A methionine at the end of an aspartate-rich helix sat in the middle of the site on methenyltetrahydrofolate cyclohydrolase, facing both chains of an antibody Fv.

Target: MAKQIQKEIQRGVESWISLGNRRPHLSIILVGDNPASHTYVRKKIRAASAVGICSEIILKPKDVSQEELLDITDQLNMDPRVSGILVQLPLPEAAQLWSGLEVFGI

Starting Fv: VH: QVQLVQSGAEVKKPGASVKVSCKAFGYDFTGNRIHWVRQAPGQGLEWVGWIRPIFDRTNYAQKFQGRVTMTRDTSISTAYMELSRLRSDDTAVYYCARPDRGTRGLDIWGQGTMVTVSS VL: DIQMTQSPSSVSASVGDRVTIACRASESIDIYLNWYQQRPGKAPQLLIYAASDLLSGVPSRFSGSGSGTDFTLTINSLQPEDFATYYCQQQRRLRWTFGGGTKLEIK

The predicted pose of the binder on its target:
């Protein structure tokens, strides 16, 4: 199941690029030092790489403000190199009002 | 189809305020920014600011800080730009525009709203 | 805010000519530069984004180049519909700025 879906996505990415589009790029915002969150992000990066999606991690300390996170999402949302934004949950307790935040499509 | 429809022309006296509306059709209004750009007669384009409707976040050109307020009403898919303490040099066509999700450049423009400020 | 300087402010040219328009940023904007065309009485239209990428449907006679602070728009073999005003615009920062524009006129 997962291998067939990966091949289909990989074909879609290759077709997308062959039409003259930029390679898809996923920006991942990761807050704090939770080992489980870091593991999940590494798995997502590996899955993205397997299908030809570029990715980057934007690490922020656990005390990052809501305002700074929103500013980062504004910048990424306006960047034509960025195809998707992922805010890795759970957020630290100080940022708990973000617990329902979903990945924003671009 | 995607379009932005703006309110009609306005004539104002110096010192007054004007509020221009921009109604969105054909897409998820909250999922994209609205930019405001003005153009005085015979002059170039001047960026005024943007609003991000989902978070009600704004950013304004330095020149307009303290005089412009951008708001929205998500229930009617409408953005607003209010400019206060009008001067004669605020006479311009005011456009709302939406960025393309891929290019991020402004690909959908409203028809423009002429605001004339005269004594 | 980042200042964008276009040159020349106007240019006269004939159908079939090649025209180059320059745009300079007051600080590096990487590739975060767009070009717009505005015909008289119309709203602007996006031509080029990310300095060099043509919007779908834009004729291949248009090309953009540059990065950092210096950018150019080139129109090869001008057509009658290309006589318009052209604007560069940076999106490196959350606050955008346009260049002053270059009016392209029939000679």
């Amino acid at each position: 199941m997962a291998k067939q879906i990966q091949k289909e996505i990989q074909r879609g990415v290759e077709s997308w690029i062959s039409l003259g589009n930029r390679r898809p790029h996923l920006s991942i915002i990761l807050v704090g030092d939770n080992p489980a969150s870091h593991t999940y992000v590494r798995k997502k990066i590996r899955a993205a790489s397997a299908v030809g999606i570029c990715s980057e991690i934007i690490l922020k300390p656990k005390d990052v403000s809501q305002e700074e996170l929103l500013d980062i999402t504004d910048q990424l949302n306006m960047d034509p190199r960025v195809s998707g934004i992922l805010v890795q949950l759970p957020l630290p307790e100080a940022a708990q009002l973000w617990s329902g935040l979903e990945v924003f499509g671009i | 189809q995607v379009q932005l429809v703006q309110s009609g022309a306005e004539v104002k006296k110096p010192g007054a305020s004007v509020k221009v509306s921009c109604k969105a059709f054909g897409y998820d209004f909250t999922g994209n920014r609205i930019h405001w750009v003005r153009q005085a007669p015979g002059q170039g384009l001047e960026w005024v600011g943007w609003i991000r409707p989902i978070f009600d976040r704004t950013n304004y050109a330095q020149k307009f800080q303290g005089r412009v307020t951008m708001t929205r009403d998500t229930s009617i898919s409408t953005a607003y730009m209010e400019l206060s303490r009008l001067r004669s040099d605020d006479t311009a066509v005011y456009y709302c525009a939406r960025p393309d999700r891929g290019t991020r450049g402004l690909d959908i423009w409203g028809q423009g709203t002429m605001v004339t400020v005269s004594s | 805010d980042i200042q964008m300087t276009q040159s020349p402010s106007s240019v006269s040219a004939s159908v079939g000519d090649r025209v180059t328009i320059a745009c300079r940023a007051s600080e590096s904007i990487d590739i975060y530069l767009n070009w717009y065309q505005q015909r008289p009485g119309k709203a602007p239209q996006l031509l080029i984004y990310a300095a060099s990428d043509l919007l779908s449907g834009v004729p291949s006679r248009f090309s953009g180049s540059g990065s950092g602070t210096d950018f150019t728009l080139t129109i090869n073999s001008l057509q009658p519909e290309d006589f318009a005003t052209y604007y560069c615009q940076q999106q490196r920062r959350l606050r955008w700025t346009f260049g002053g524009g270059t009016k392209l006129e029939i000679k």

That methionine, target M78, lay against heavy-chain W50 and light-chain W96. Heavy-chain arginines met the helix around target D74, while both chains reached the loop that followed. Numbering runs sequentially along each chain, with no antibody scheme. All structures, and every verdict on whether a swap helped, hurt or left binding alone, came from computation rather than measurement. Each variant was compared with its parent, the best design up to that point.

## Variant 1

Heavy-chain R33H/R57I with light-chain Q91M was predicted to bind far worse. In the parent, both arginines formed salt bridges with target D74, and light-chain Q91 hydrogen-bonded to the backbone of target M78. The variant had no reliable placement on the target, and the damage could not be assigned to any one swap.

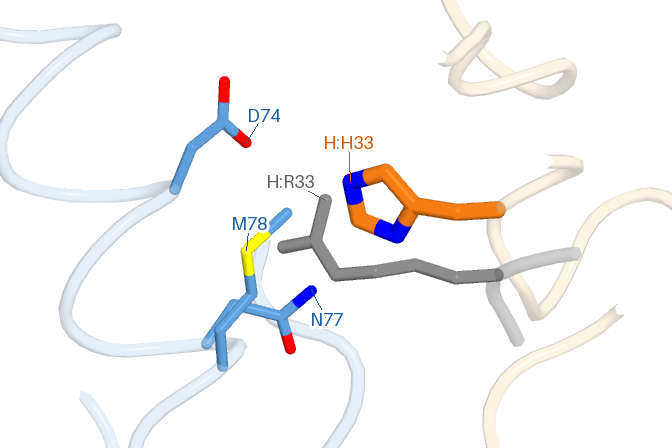
Heavy-chain R33H beside target D74, N77 and M78, with the old side chain gray, the new one orange and the target blue. Here and below, any dashes link polar atoms that lie close in one sampled model; the text goes by what most predictions agree on, which may be fewer bonds.

## Variant 2

With heavy-chain R57M/R104T and light-chain Y32R, the modelled interaction got much weaker. Heavy-chain R57 had paired with the helix's acids, R104 had hydrogen-bonded to the target backbone at N77, D79 and V82, and light-chain Y32 had covered target D79 and P80. No trustworthy pose emerged, perhaps because helix and loop contacts were disturbed together.

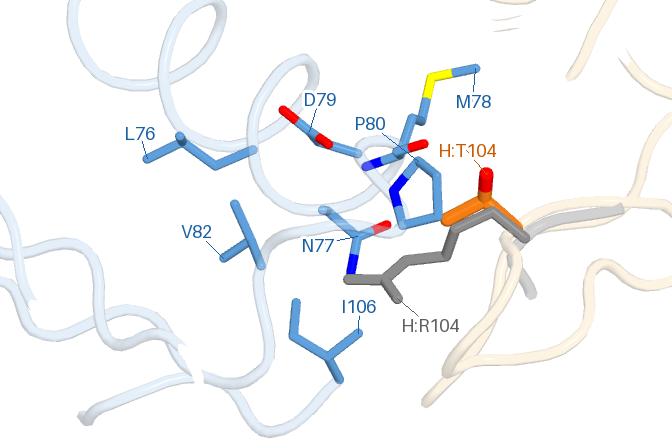
Heavy-chain R104T, overlaid on the parent's pose, near target N77, M78, D79, P80 and V82.

## Variant 3

Heavy-chain R57Y alone made predicted binding far worse. The arginine had rested on target L70 and formed salt bridges with E67, D71 and D74. A rigid aromatic ring may suit that acidic patch poorly, although the pose was too uncertain to separate shape from charge.

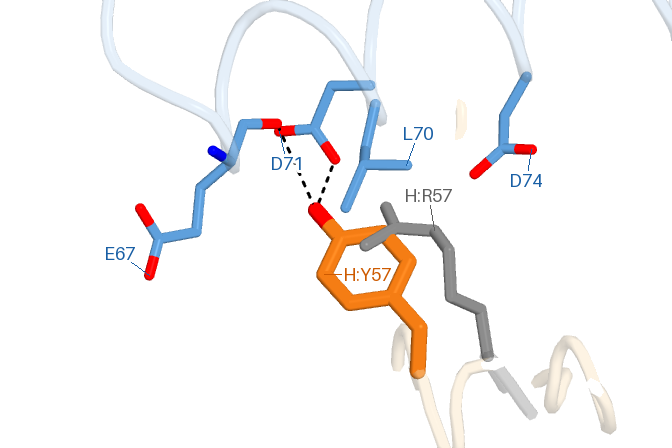
Heavy-chain R57Y facing target E67, L70, D71 and D74.

## Variant 4

Heavy-chain P99Q strengthened the modelled interaction and was carried forward. The proline had made no lasting contact, whereas the glutamine packed against target M78. Light-chain L94 also reached that methionine, and light-chain A50 met target P80. Fuller enclosure of the methionine probably outweighed the losses, which included a hydrogen bond from heavy-chain R33 to the backbone of target D74.

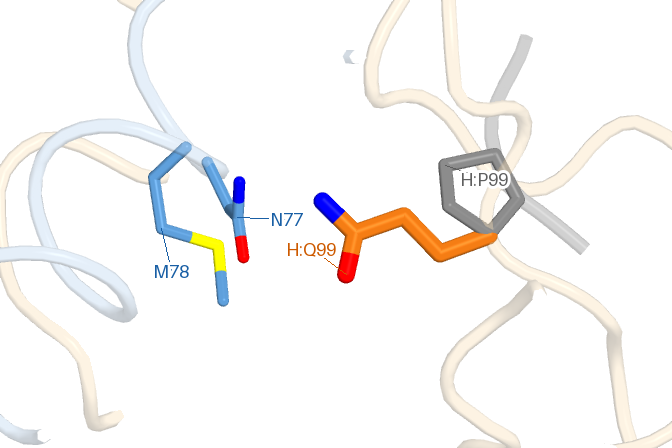
Heavy-chain P99Q next to target N77 and M78.

## Variant 5

Heavy-chain R104N was predicted to bind much worse than the new parent. The arginine had hydrogen-bonded to the target backbone at L76, N77, D79 and V82, where the helix gave way to the loop. Asparagine was probably too short to span that gap, though its own position could not be established.

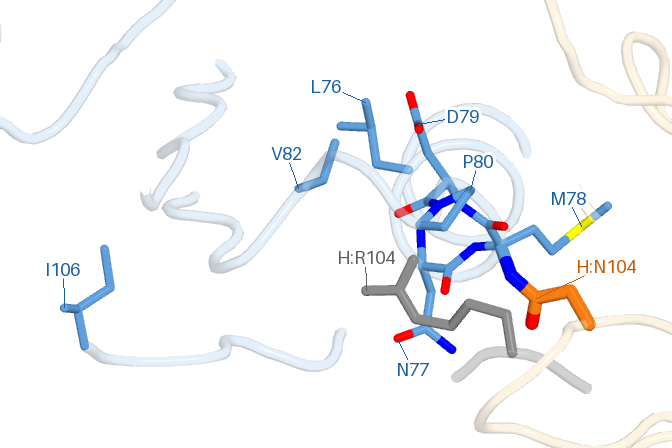
Heavy-chain R104N by target L76, N77, D79 and V82.

## Variant 6

The modelled interaction weakened with heavy-chain F55Y. Phenylalanine had lain against target L70, W98 and L101, but tyrosine held no consistent contact, and nearby heavy-chain R52 lost its hydrogen bonds to target T73 and N77. The added hydroxyl was presumably costly to bury against such a greasy patch.

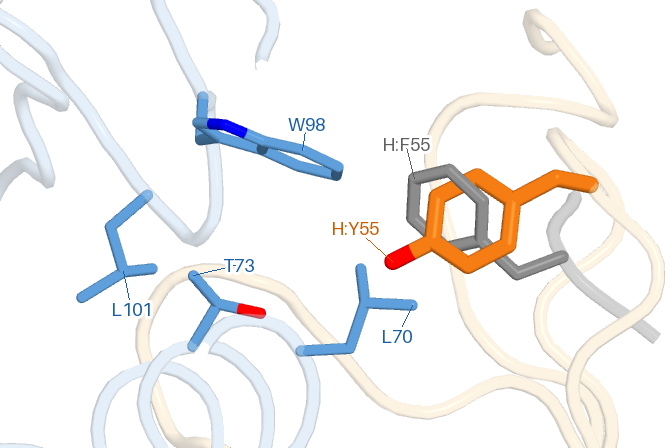
Heavy-chain F55Y with target L70, T73, W98 and L101.

## Variant 7

Light-chain D30W/S52V/W96L gave far worse predicted binding. On that chain, D30 had formed a salt bridge with target R81 and W96 had flanked target M78, while S52 had no stable partner. The complex could not be placed with confidence. Losing the charge pair or shrinking the wall beside the methionine could each have contributed.

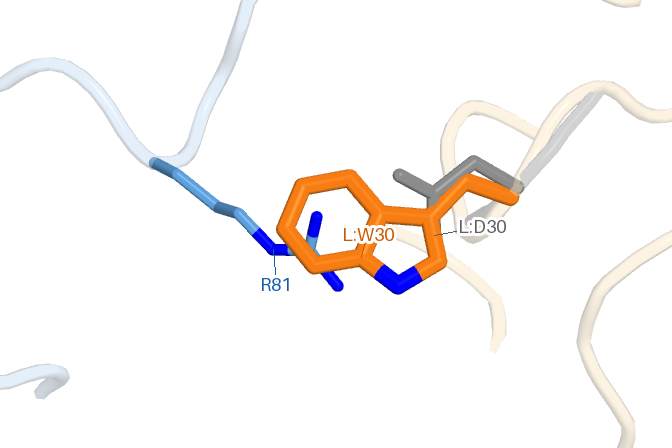
Light-chain D30W, superimposed on the parent's pose, opposite target R81.

## Variant 8

Heavy-chain R33Y was predicted to bind better, and this variant became the parent. Tyrosine gave up the salt bridge to target D74 but hydrogen-bonded to both D74 and N77, still packing against them and M78. Heavy-chain Q99 gained a hydrogen bond to the backbone of target N77, while heavy-chain R52 lost its bond to that residue. A ring with a polar tip apparently fitted here better than a flexible charge.

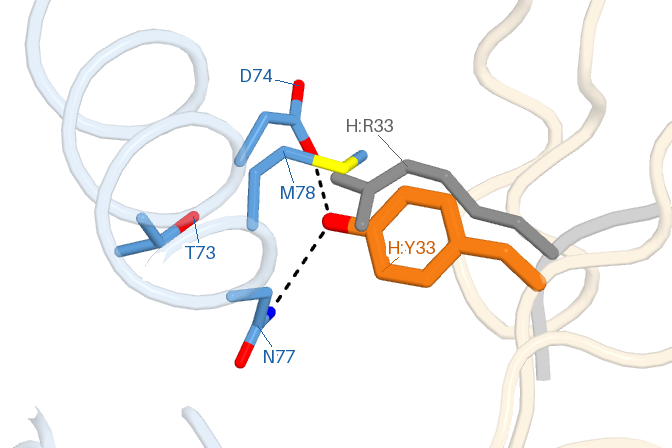
Heavy-chain R33Y against target T73, D74, N77 and M78.

## Variant 9

Heavy-chain T103V left predicted binding essentially unchanged and was not kept. Threonine and the similarly shaped valine both only grazed target P80, so the hydroxyl probably did little at the interface.

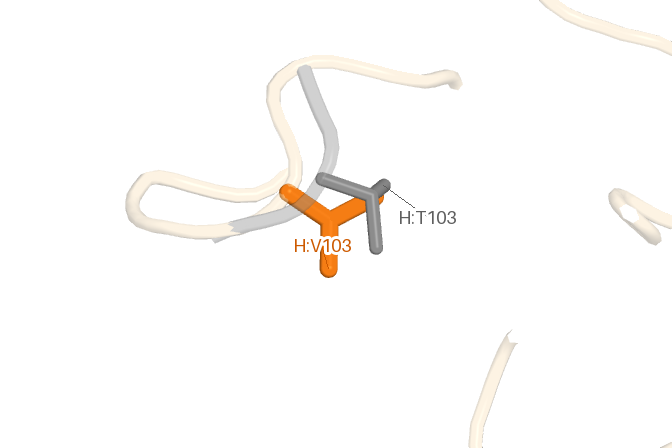
Heavy-chain T103V, with no target residue near enough to draw.

## Variant 10

With heavy-chain R57Q, the modelled interaction stayed about level. Glutamine remained against target L70 and replaced the salt bridges to E67, D71 and D74 with a hydrogen bond to D74. Charge thus seemed dispensable in this parent, suggesting that the earlier tyrosine had suffered from its shape. The arginine was retained.

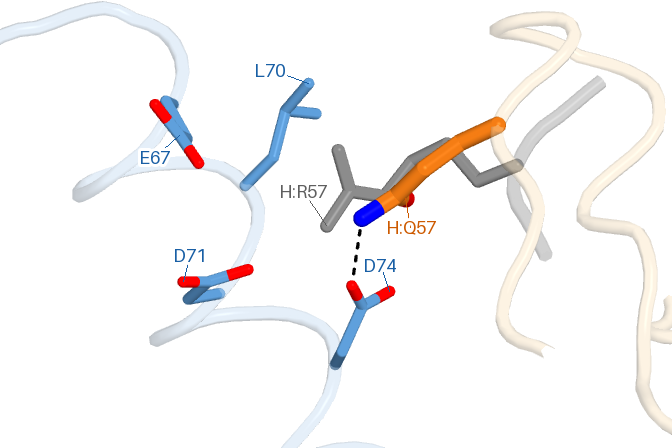
Heavy-chain R57Q alongside target E67, L70, D71 and D74.

## Variant 11

Light-chain L94K was predicted to bind about as well as the parent. Leucine had touched target D74, Q75 and M78, whereas lysine settled on nothing. A new hydrogen bond from light-chain Y32 to target R81 may have compensated, or the lost packing may have mattered little. Leucine stayed.

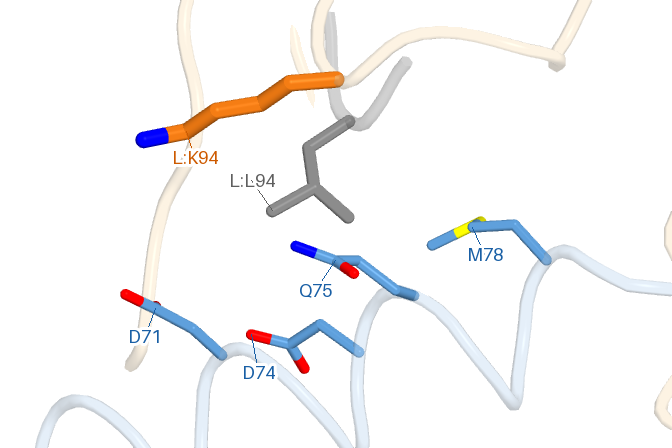
Light-chain L94K near target D71, D74, Q75 and M78.

## Variant 12

Heavy-chain Y33S/R52N/R57F made the modelled interaction far weaker. All the original side chains had converged on target D74, the tyrosine through a hydrogen bond and the arginines through salt bridges. Dismantling that cluster was a plausible cause, but there was no dependable pose to check, and no swap was isolated.

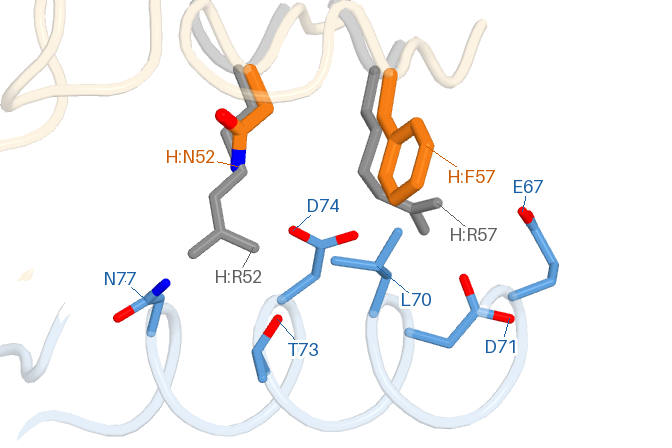
Heavy-chain R52N/R57F, laid over the parent's pose, with target E67, L70, D71, T73, D74 and N77.

## Variant 13

Predicted binding worsened with heavy-chain R104Y. The ring still covered target N77 through P80 but made none of the arginine's backbone hydrogen bonds. Heavy-chain R52 and Q99 also lost their bonds to target T73 and N77, respectively. Packing alone seemed an incomplete substitute for a donor that could reach the backbone.

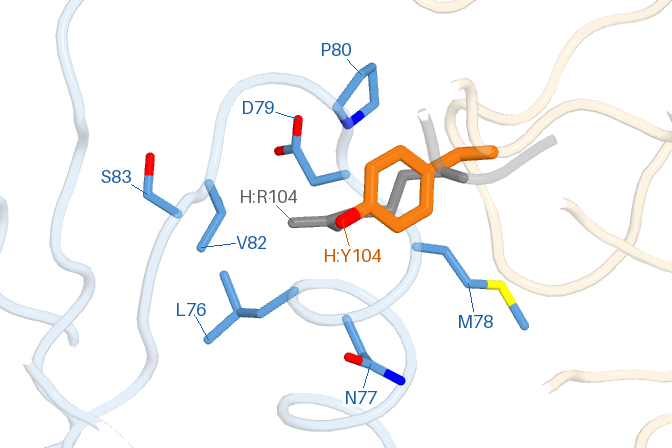
Heavy-chain R104Y over target N77, M78, D79, P80 and V82.

## Variant 14

Heavy-chain R101K made no appreciable difference to predicted binding, and the parent stood. The arginine had leaned on target F104 and the lysine found no regular partner, which suggested that this contact was expendable.

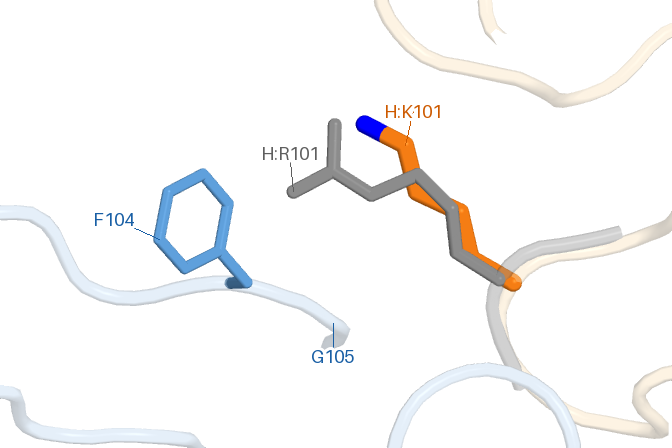
Heavy-chain R101K beside target F104 and G105.

## Variant 15

Heavy-chain R101K/R104K with light-chain Y32F strengthened the modelled interaction, and all were carried forward. Heavy-chain K101 again lacked a lasting contact. K104 kept hydrogen bonds to the target backbone at D79 and V82, though not at L76 or N77. Light-chain F32 lost the hydrogen bond to target D79 but extended its packing to M78. Light-chain Q91 now packed against the methionine too, and I31 against target P80.

Closer nonpolar packing may explain the gain. R101K had been neutral alone, which pointed toward the other swaps without separating them.

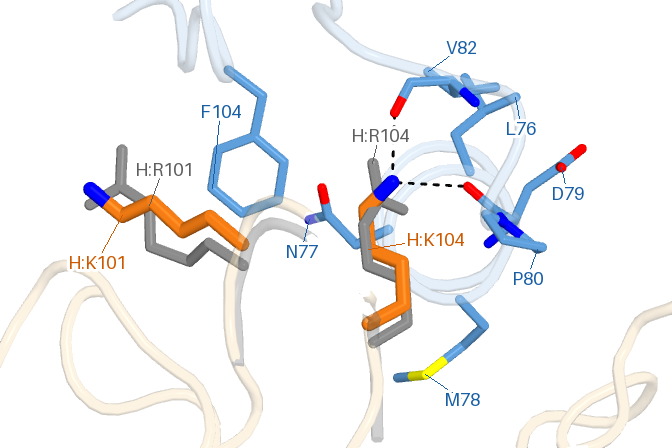
Heavy-chain R101K/R104K with target N77, M78, D79, V82 and F104.

## Variant 16

Heavy-chain Y33L/R52K/K101A was predicted to bind worse and was dropped. The leucine touched only target N77, without the tyrosine's hydrogen bonds. The new lysine preserved the salt bridge to target D74, and the alanine met target I106. Meanwhile target M78 lost its contacts with heavy-chain positions 33 and 99 and its backbone bond to light-chain Q91. Loosening around the methionine was a likely cause, though no single swap could be blamed.

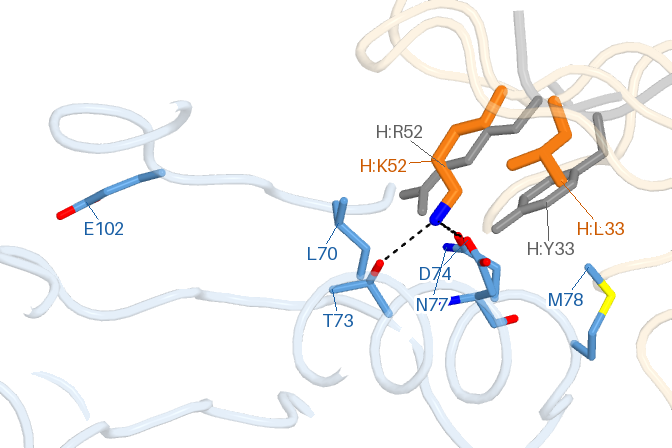
Heavy-chain Y33L/R52K facing target T73, D74, N77 and M78.

## The resulting design

The best design was variant 15, carrying heavy-chain R33Y/P99Q/R101K/R104K and light-chain Y32F. It was predicted to bind far better than the start, with a confidently modelled interface.

Final Fv: VH: QVQLVQSGAEVKKPGASVKVSCKAFGYDFTGNYIHWVRQAPGQGLEWVGWIRPIFDRTNYAQKFQGRVTMTRDTSISTAYMELSRLRSDDTAVYYCARQDKGTKGLDIWGQGTMVTVSS VL: DIQMTQSPSSVSASVGDRVTIACRASESIDIFLNWYQQRPGKAPQLLIYAASDLLSGVPSRFSGSGSGTDFTLTINSLQPEDFATYYCQQQRRLRWTFGGGTKLEIK

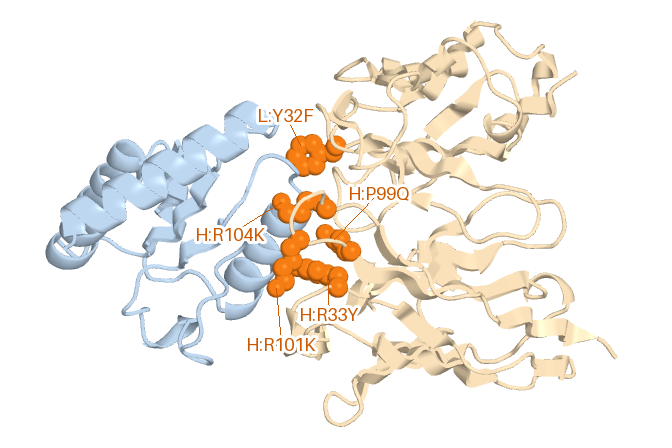
The whole final complex, with the target pale blue, the binder pale orange and side chains changed from the start as orange spheres.

The predictions favored surrounding target M78, using aromatics at heavy-chain 33 and 50 and light-chain 32 and 96. Glutamines at heavy-chain 99 and light-chain 91 both packed against it and bonded to the target backbone. Along the helix, the preference was for tyrosine at heavy-chain 33, a positive partner for target D74 at heavy-chain 52, and phenylalanine at heavy-chain 55. Heavy-chain 57 accepted a flexible polar side chain, either arginine or glutamine. At the helix's end, heavy-chain 104 did best with a long, positive donor, lysine or arginine, able to reach backbone carbonyls.

The models argued against short side chains or tyrosine at heavy-chain 104, an aromatic ring at heavy-chain 57, a hydroxyl at heavy-chain 55, and removing several partners of target D74 at once. Heavy-chain 101 and 103 and light-chain 94 tolerated the single swaps tried and appeared to offer more freedom.